# Tuning a nanobody against a STAS-like protein

The target was a STAS-like domain-containing protein from Gammaproteobacteria.

Target sequence: MMSITIDVASKFSPLPFGRYLTDGGNSGTRFREEVLKQALLESDEQITLDFSNVSIGVGSSFLEEAFGGLVRQGFKAEDILKRVKVTGGMSAYNSQVIRFVERAKLQYSKEQHATNC

Starting nanobody, numbered sequentially along the chain: DVQLVESGGGLVQPGGSLRLSCAASGRTSSRFTMGWFRQAPGKEREFIGAINLSGGSAYYALSEKGRFTISRDNSKNTLYLQMNSLRPEDTAVYYCAAAADPDDDDLDLDYWGQGTLVTVSS

Here is the predicted structure of the unmutated complex.
Amino acid sequence: MMSITIDVASKFSPLPFGRYLTDGGNSGTRFREEVLKQALLESDEQITLDFSNVSIGVGSSFLEEAFGGLVRQGFKAEDILKRVKVTGGMSAYNSQVIRFVERAKLQYSKEQHATNC
Amino acid sequence: DVQLVESGGGLVQPGGSLRLSCAASGRTSSRFTMGWFRQAPGKEREFIGAINLSGGSAYYALSEKGRFTISRDNSKNTLYLQMNSLRPEDTAVYYCAAAADPDDDDLDLDYWGQGTLVTVSS
Repeated sequence: MMSITIDVASKFSPLPFGRYLTDGGNSGTRFREEVLKQALLESDEQITLDFSNVSIGVGSSFLEEAFGGLVRQGFKAEDILKRVKVTGGMSAYNSQVIRFVERAKLQYSKEQHATNC
Repeated sequence: DVQLVESGGGLVQPGGSLRLSCAASGRTSSRFTMGWFRQAPGKEREFIGAINLSGGSAYYALSEKGRFTISRDNSKNTLYLQMNSLRPEDTAVYYCAAAADPDDDDLDLDYWGQGTLVTVSS
């Protein structure tokens, strides 16, 4: 299985912060749209996101918007979790990504049921 | 509810100094990643720098200028921005921001202050 490693600091920013585009230029929304989605759509390869060179602790809002946001846009949670790995930075990042993807999956399912009722 | 209140802005001559403060209060986790931003009229919000919670070190998006120093007093839940050798281009509204630590399951929100205006003019 082929894989790609993306250095988050150089490909995106050494200072990721915030959730929305209006929170500055290094937000979770911008990361999702410009780096993460692009990588997922350009190939079927596994993707390792390497936070080793990121200079600050990445907040939960950033991670939730980037990865939970994919699920809210219709990416399948199982595909994200199979294809995307997080390394470097804090050890909690990978477990937080898993939790946020699974949380967004559950919320997406509830919204679909509410709409059909 | 977390509240962030910036203070210390004002009018200053070129070459002068200001120290901005950001006091955090209200419902909190035990930790936040905190940072400073600014927004000049007609421009996008610009990241100045933040405190790395794991090491207590500050990191700067504007490091080539060397004029700004971020520090934190955890005993007072207060973040500081020391600005030296100010220039007219530093005129902006300065914002403090806080983000929930990845280890805090219940806080995936960001908090922003109302801002404090810094005007550098002769």

Every structure and outcome here came from a computer prediction, not from a laboratory measurement.

## 1. A99E

The first swap put glutamate in place of Ala99, a residue in the binder's CDR3 loop that rested against the target's Phe17. Computed binding went down sharply, and the variant could not be placed on the target with confidence. A longer, charged side chain probably had neither room nor enough water around it beside that aromatic ring. The starting design remained the baseline.

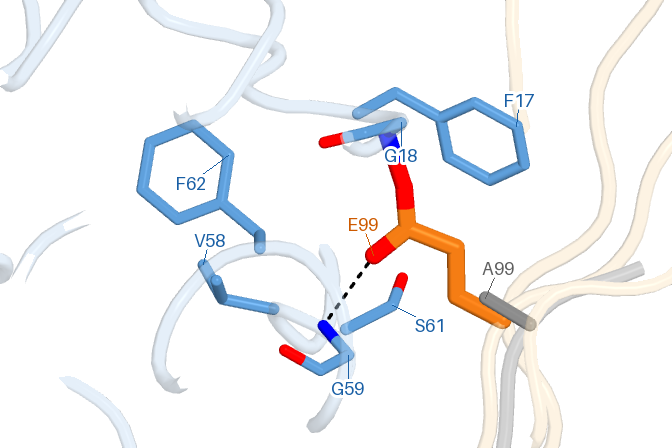
A99E near target Phe17, Gly59 and Ser61, with the old side chain in gray, the new one in orange and target residues in blue. These views use one predicted model apiece and draw its polar contacts as dashes; the text goes by what most predictions agree on, which may be fewer bonds.

## 2. D108R

Asp108 in CDR3 formed salt bridges with target Arg19 and Arg103 and lay against Ser60 and Phe100, close to the acidic Glu64. Reversing its charge sent computed binding down, so the baseline stood. Arg108 only grazed target Ser60, and gains elsewhere, including a salt bridge from binder Arg45 to target Asp23, did not compensate. The two target arginines likely repelled the new positive charge.

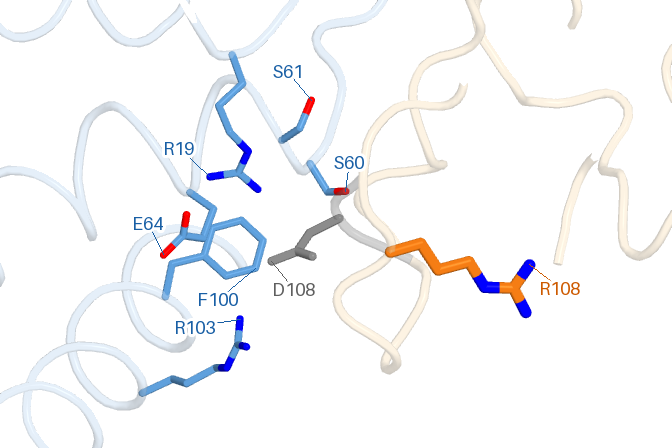
D108R among target Arg19, Ser60, Glu64, Phe100 and Arg103.

## 3. A98R

This variant placed arginine at Ala98, a CDR3 residue that just brushed target Phe17. The result was a large drop in computed binding, and the swap was discarded. With no reliable complex to inspect, the cause was uncertain, though so bulky a side chain may have disturbed the base of the loop.

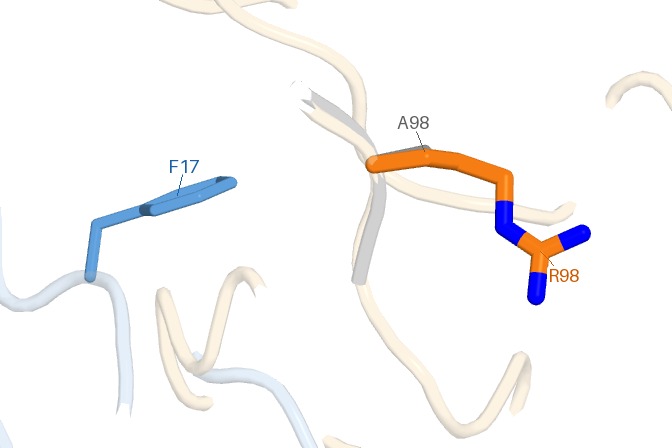
A98R beside target Phe17, with the variant overlaid on the baseline's pose.

## 4. N52D

In CDR2, Asn52 made only faint contact with target Ser55, Ile56 and Gly57. When it became aspartate, similar in shape but negatively charged, computed binding went up, and this variant became the baseline.

Asp52 itself still only skimmed target Ser55 and Ile56. Farther away, binder Phe37 met target Gly24 and binder Asp106 formed a salt bridge with target Arg99, while binder Asp101 and Asp105 gave up contacts. The benefit may therefore have been indirect.

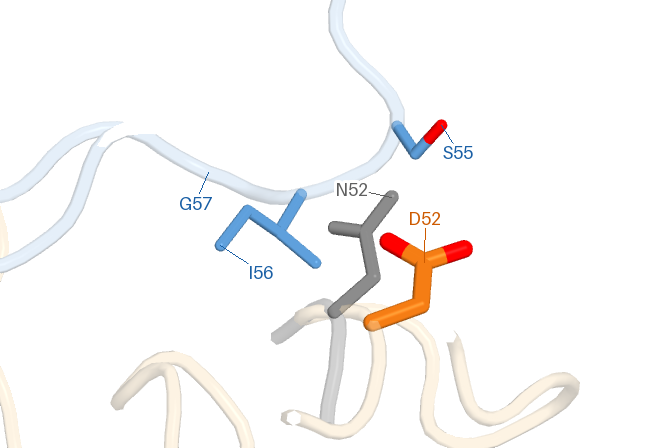
N52D alongside target Ser55, Ile56 and Gly57.

## 5. T33D

Thr33 in CDR1 nestled against target Phe17 and Ile56 and hydrogen-bonded to the backbone of Gly57. With aspartate there, computed binding fell steeply, so threonine stayed. No convincing bound arrangement emerged. Threonine offers both a methyl group for greasy neighbors and a hydroxyl that can donate a hydrogen bond, and a carboxylate was probably a poor substitute for either.

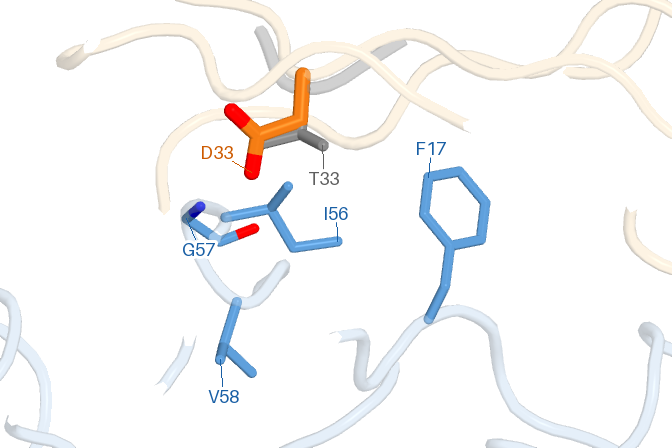
T33D superimposed on the baseline's pose, near target Phe17, Ile56 and Gly57.

## 6. A99I

Binder Ala99, still against target Phe17, was next swapped for the larger, hydrophobic isoleucine. Computed binding went far down, leaving the baseline unchanged. Ile99 leaned on target Gly59 instead of Phe17, and binder Thr33 lost both its Phe17 contact and its hydrogen bond to Gly57. Together with A99E, this suggested a size limit: even a greasy side chain seemed to crowd the ring's other partners away.

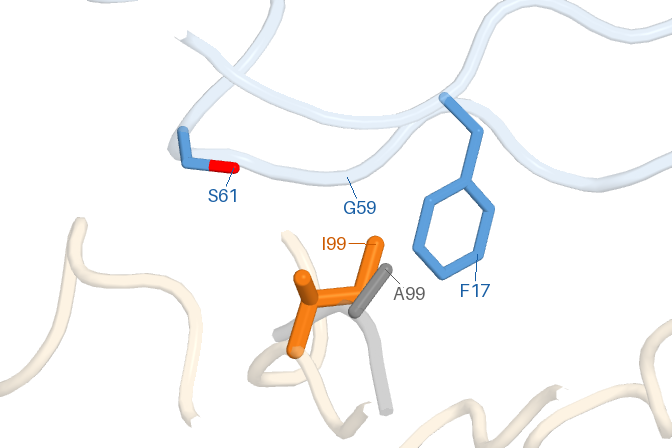
A99I with target Phe17, Gly59 and Ser61.

## 7. T33G

Changing binder Thr33 to glycine removed the side chain that sat among target Phe17, Ile56 and Gly57. A steep fall in computed binding followed, and the swap was dropped. Gly33 hardly reached Phe17 or Gly57, and the hydrogen bond was gone, although binder Arg45 gained a salt bridge to target Asp23. Since glycine added neither charge nor bulk, threonine's own contacts appeared to matter.

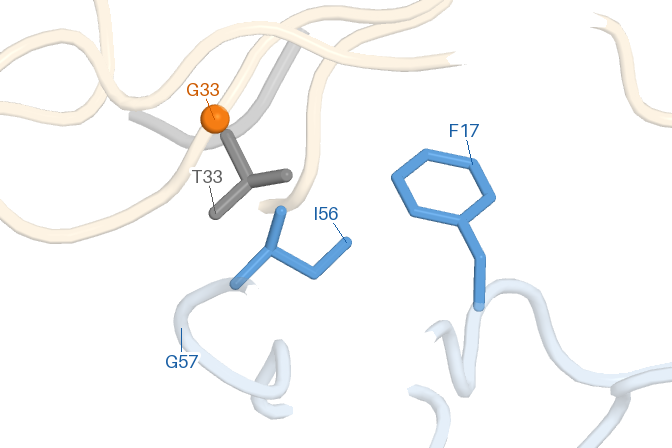
T33G facing target Phe17, Ile56 and Gly57.

## 8. D108G

Glycine also replaced binder Asp108, the salt-bridge partner of target Arg19 and Arg103. Computed binding stayed about level, and the baseline kept its aspartate.

Gly108 preserved the backbone hydrogen bond to target Arg19, and binder Asp106 gained one to target Arg103. Relief from repulsion by target Glu64 may have offset the missing salt bridges. Seen this way, D108R probably suffered more from adding arginine than from removing aspartate.

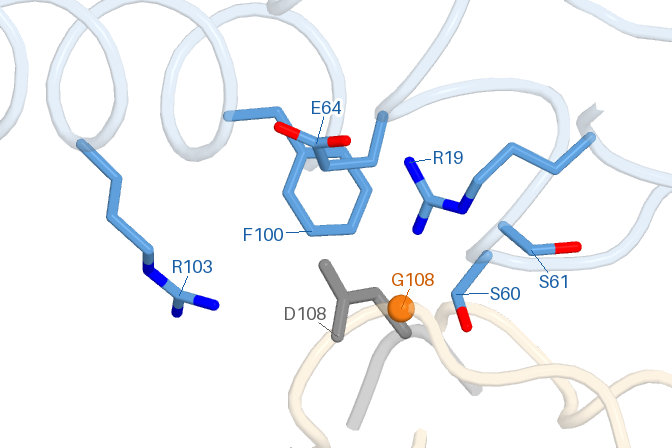
D108G surrounded by target Arg19, Ser60, Glu64 and Arg103.

## 9. D52L

Asp52 in CDR2, in light contact with target Ser55 and Ile56, was exchanged for leucine. This took computed binding down a long way, and Asp52 was retained. Leu52 merely grazed target Gly57. The binder's framework contacts also changed: Phe47 left target Phe17, Trp112 met that ring, and Glu44 paired with target Arg30. A shift in how the nanobody sat seemed a likelier cause than the loss of aspartate's slight contacts.

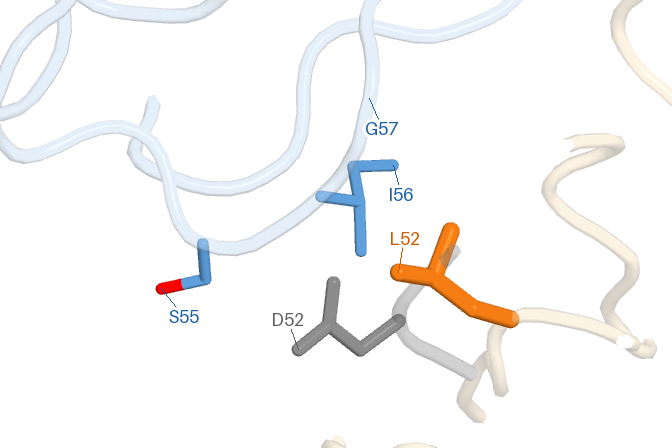
D52L next to target Ser55, Ile56 and Gly57.

## 10. P102N

Pro102 in CDR3 lay against target Met90 and Tyr93, with a backbone hydrogen bond to Gln96. Swapping it for asparagine moved computed binding up, and P102N joined N52D in the baseline.

Asn102 traded those contacts for a backbone hydrogen bond to target Ser60, while binder Leu107 lost its own bond to that serine. Proline restricts the backbone and lacks an amide hydrogen, so replacing it may have let the loop settle more comfortably.

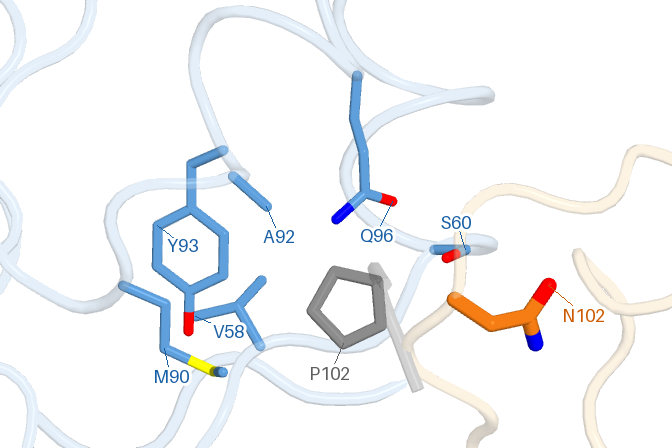
P102N with target Ser60, Met90, Tyr93 and Gln96.

## 11. D103W

The neighboring binder residue, Asp103, only skirted target Gln96 and Arg99. Computed binding went down when tryptophan took its place, and the swap was not kept. Trp103 did press against target Ala92 and Gln96 and made a backbone hydrogen bond to Arg99, while binder Phe37 lost touch with target Gly24. These changes did not clearly explain the decline, a reminder that extra local contact need not help the whole interface.

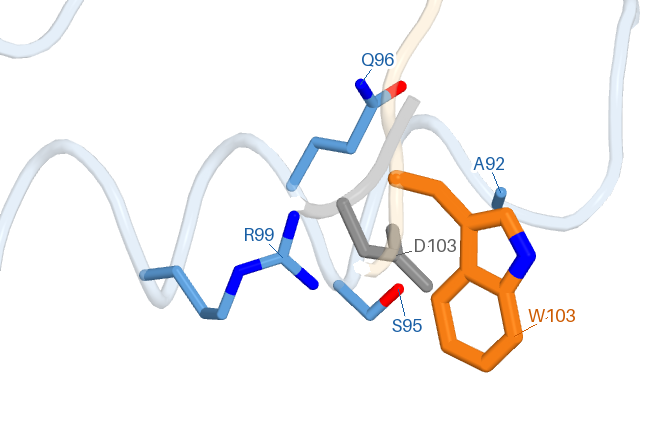
D103W near target Ala92, Gln96 and Arg99.

## 12. D110Q

Near the end of CDR3, Asp110 hydrogen-bonded to target Ser61 and the backbone of Arg19, but also sat close to the like charge of target Asp23. Neutral glutamine drove computed binding sharply down, and the baseline held. The variant had no dependable docked structure. Aspartate's short reach and strong hydrogen-bond acceptors were probably worth more than any relief from repulsion.

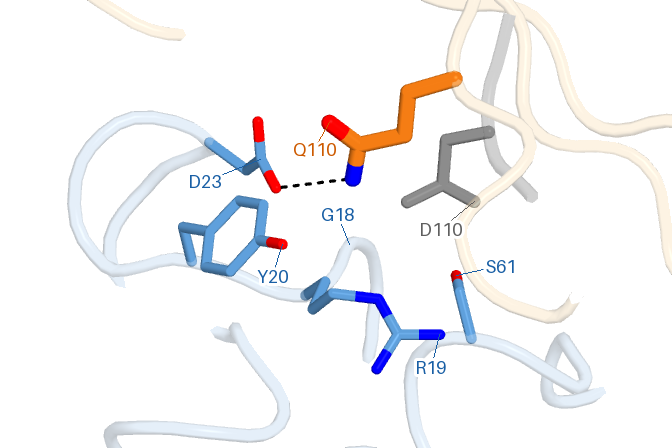
D110Q beside target Arg19, Asp23 and Ser61.

## 13. D110G

A glycine at binder position 110 removed both the charge near target Asp23 and the side chain that bonded to Arg19 and Ser61. Again computed binding dropped heavily, with no trustworthy placement on the target, and Asp110 stayed. Glycine could hardly have crowded the site, so the loss of aspartate's hydrogen bonds was the simplest reading of both swaps.

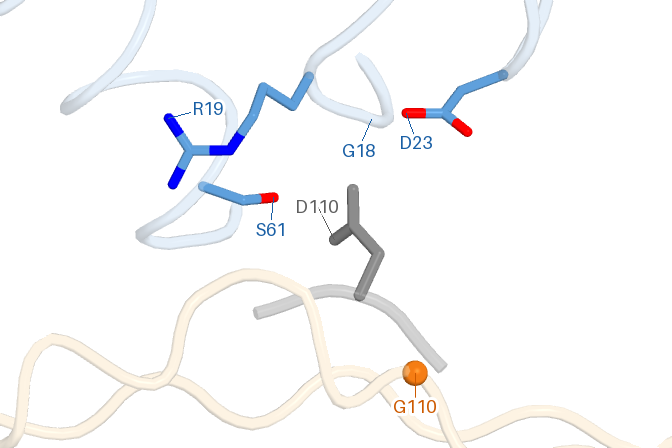
D110G with target Gly18, Arg19, Asp23 and Ser61.

## 14. D101I

Asp101 in CDR3 by now had only glancing contacts with target Val58, Ser60, Met90 and Gln96. With isoleucine in that spot, computed binding rose, and the swap was added to the baseline. Ile101 settled against target Gly57, Val58 and Met90. This largely nonpolar patch likely suited a branched hydrocarbon better than a charge with no partner.

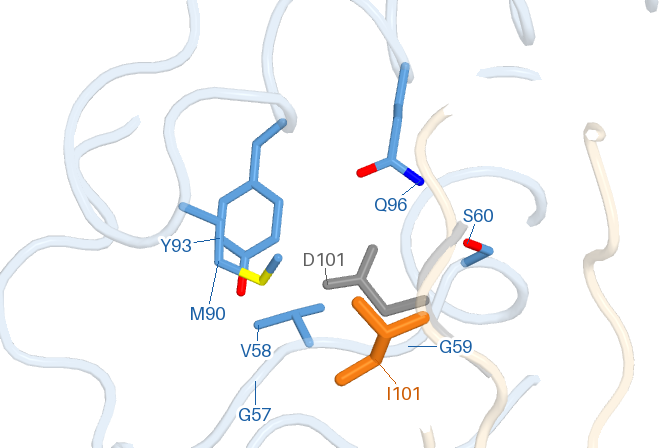
D101I among target Gly57, Val58, Ser60 and Met90.

## 15. D110F

In the updated baseline, binder Asp110 still hydrogen-bonded to target Ser61 and lay near Asp23. Substituting phenylalanine brought computed binding far down, so the variant was set aside. The new ring touched target Phe17, Gly18 and Asp23, but could not make the bond to Ser61. Added packing apparently could not replace the polar fit of aspartate.

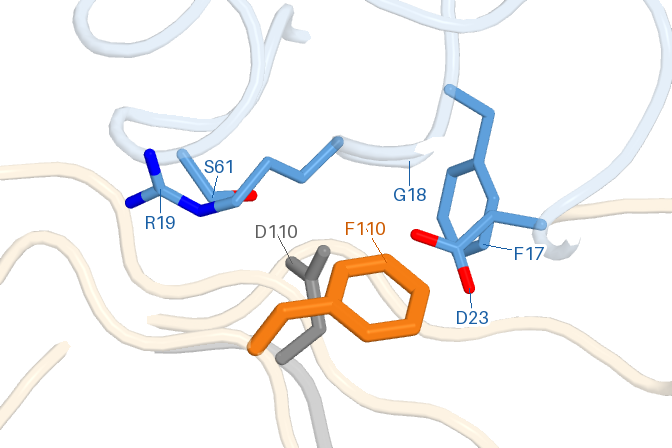
D110F near target Phe17, Gly18, Asp23 and Ser61.

## 16. D52L

Leucine again replaced binder Asp52, which still brushed target Ser55 and Ile56, now in a baseline carrying P102N and D101I. Computed binding hardly moved, and the aspartate was kept.

Leu52 rested on target Ser55 as binder Tyr59 let go of it, and binder Leu53 formed a backbone-to-backbone hydrogen bond with the same serine. Unlike in variant 9, binder Phe47 held on to target Phe17. The two CDR3 swaps may have made the interface more tolerant, though their separate roles in this were not tested.

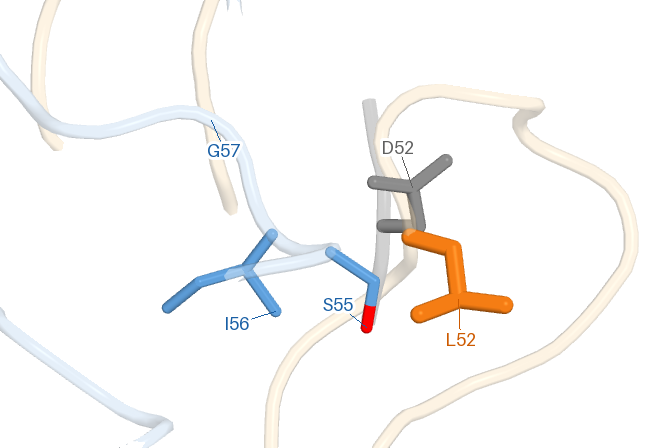
D52L shown with target Ser55, Ile56 and Gly57.

## The final design and what the target favors

The best design was variant 14, which combined N52D, D101I and P102N. Its computed binding was far above that of the start, and its interface was predicted with confidence.

Final sequence: DVQLVESGGGLVQPGGSLRLSCAASGRTSSRFTMGWFRQAPGKEREFIGAIDLSGGSAYYALSEKGRFTISRDNSKNTLYLQMNSLRPEDTAVYYCAAAAINDDDDLDLDYWGQGTLVTVSS

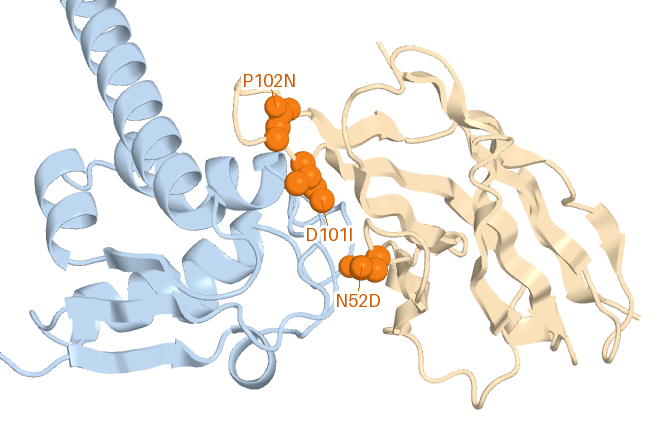
The final complex, with the target in pale blue, the binder in pale orange and side chains that differ from the start as orange spheres.

The predictions favored a close fit around target Phe17, supplied by binder Thr33, Phe37, Phe47, Ala97 and Ala99. Among the residues tried, position 99 needed the small alanine, and position 33 needed threonine, which combined packing with a hydrogen bond to target Gly57. The other sensitive anchor was binder Asp110, bonded to target Ser61, where glutamine, glycine and phenylalanine all lowered computed binding greatly.

Room for improvement lay in CDR3, with hydrophobic Ile101 against target Val58 and Met90, and asparagine rather than proline at binder position 102. In CDR2, aspartate was preferred to asparagine at 52, while the cost of leucine depended on the rest of the design. Binder Asp108 could give way to glycine despite its salt bridges.

The predictions argued against bulk or charge at binder positions 98 and 99, tryptophan at 103, and a positive charge at 108 facing the target's arginines. They favored leaving the Phe17 cradle and Asp110 intact while giving the target's nearby nonpolar patch a hydrophobic partner.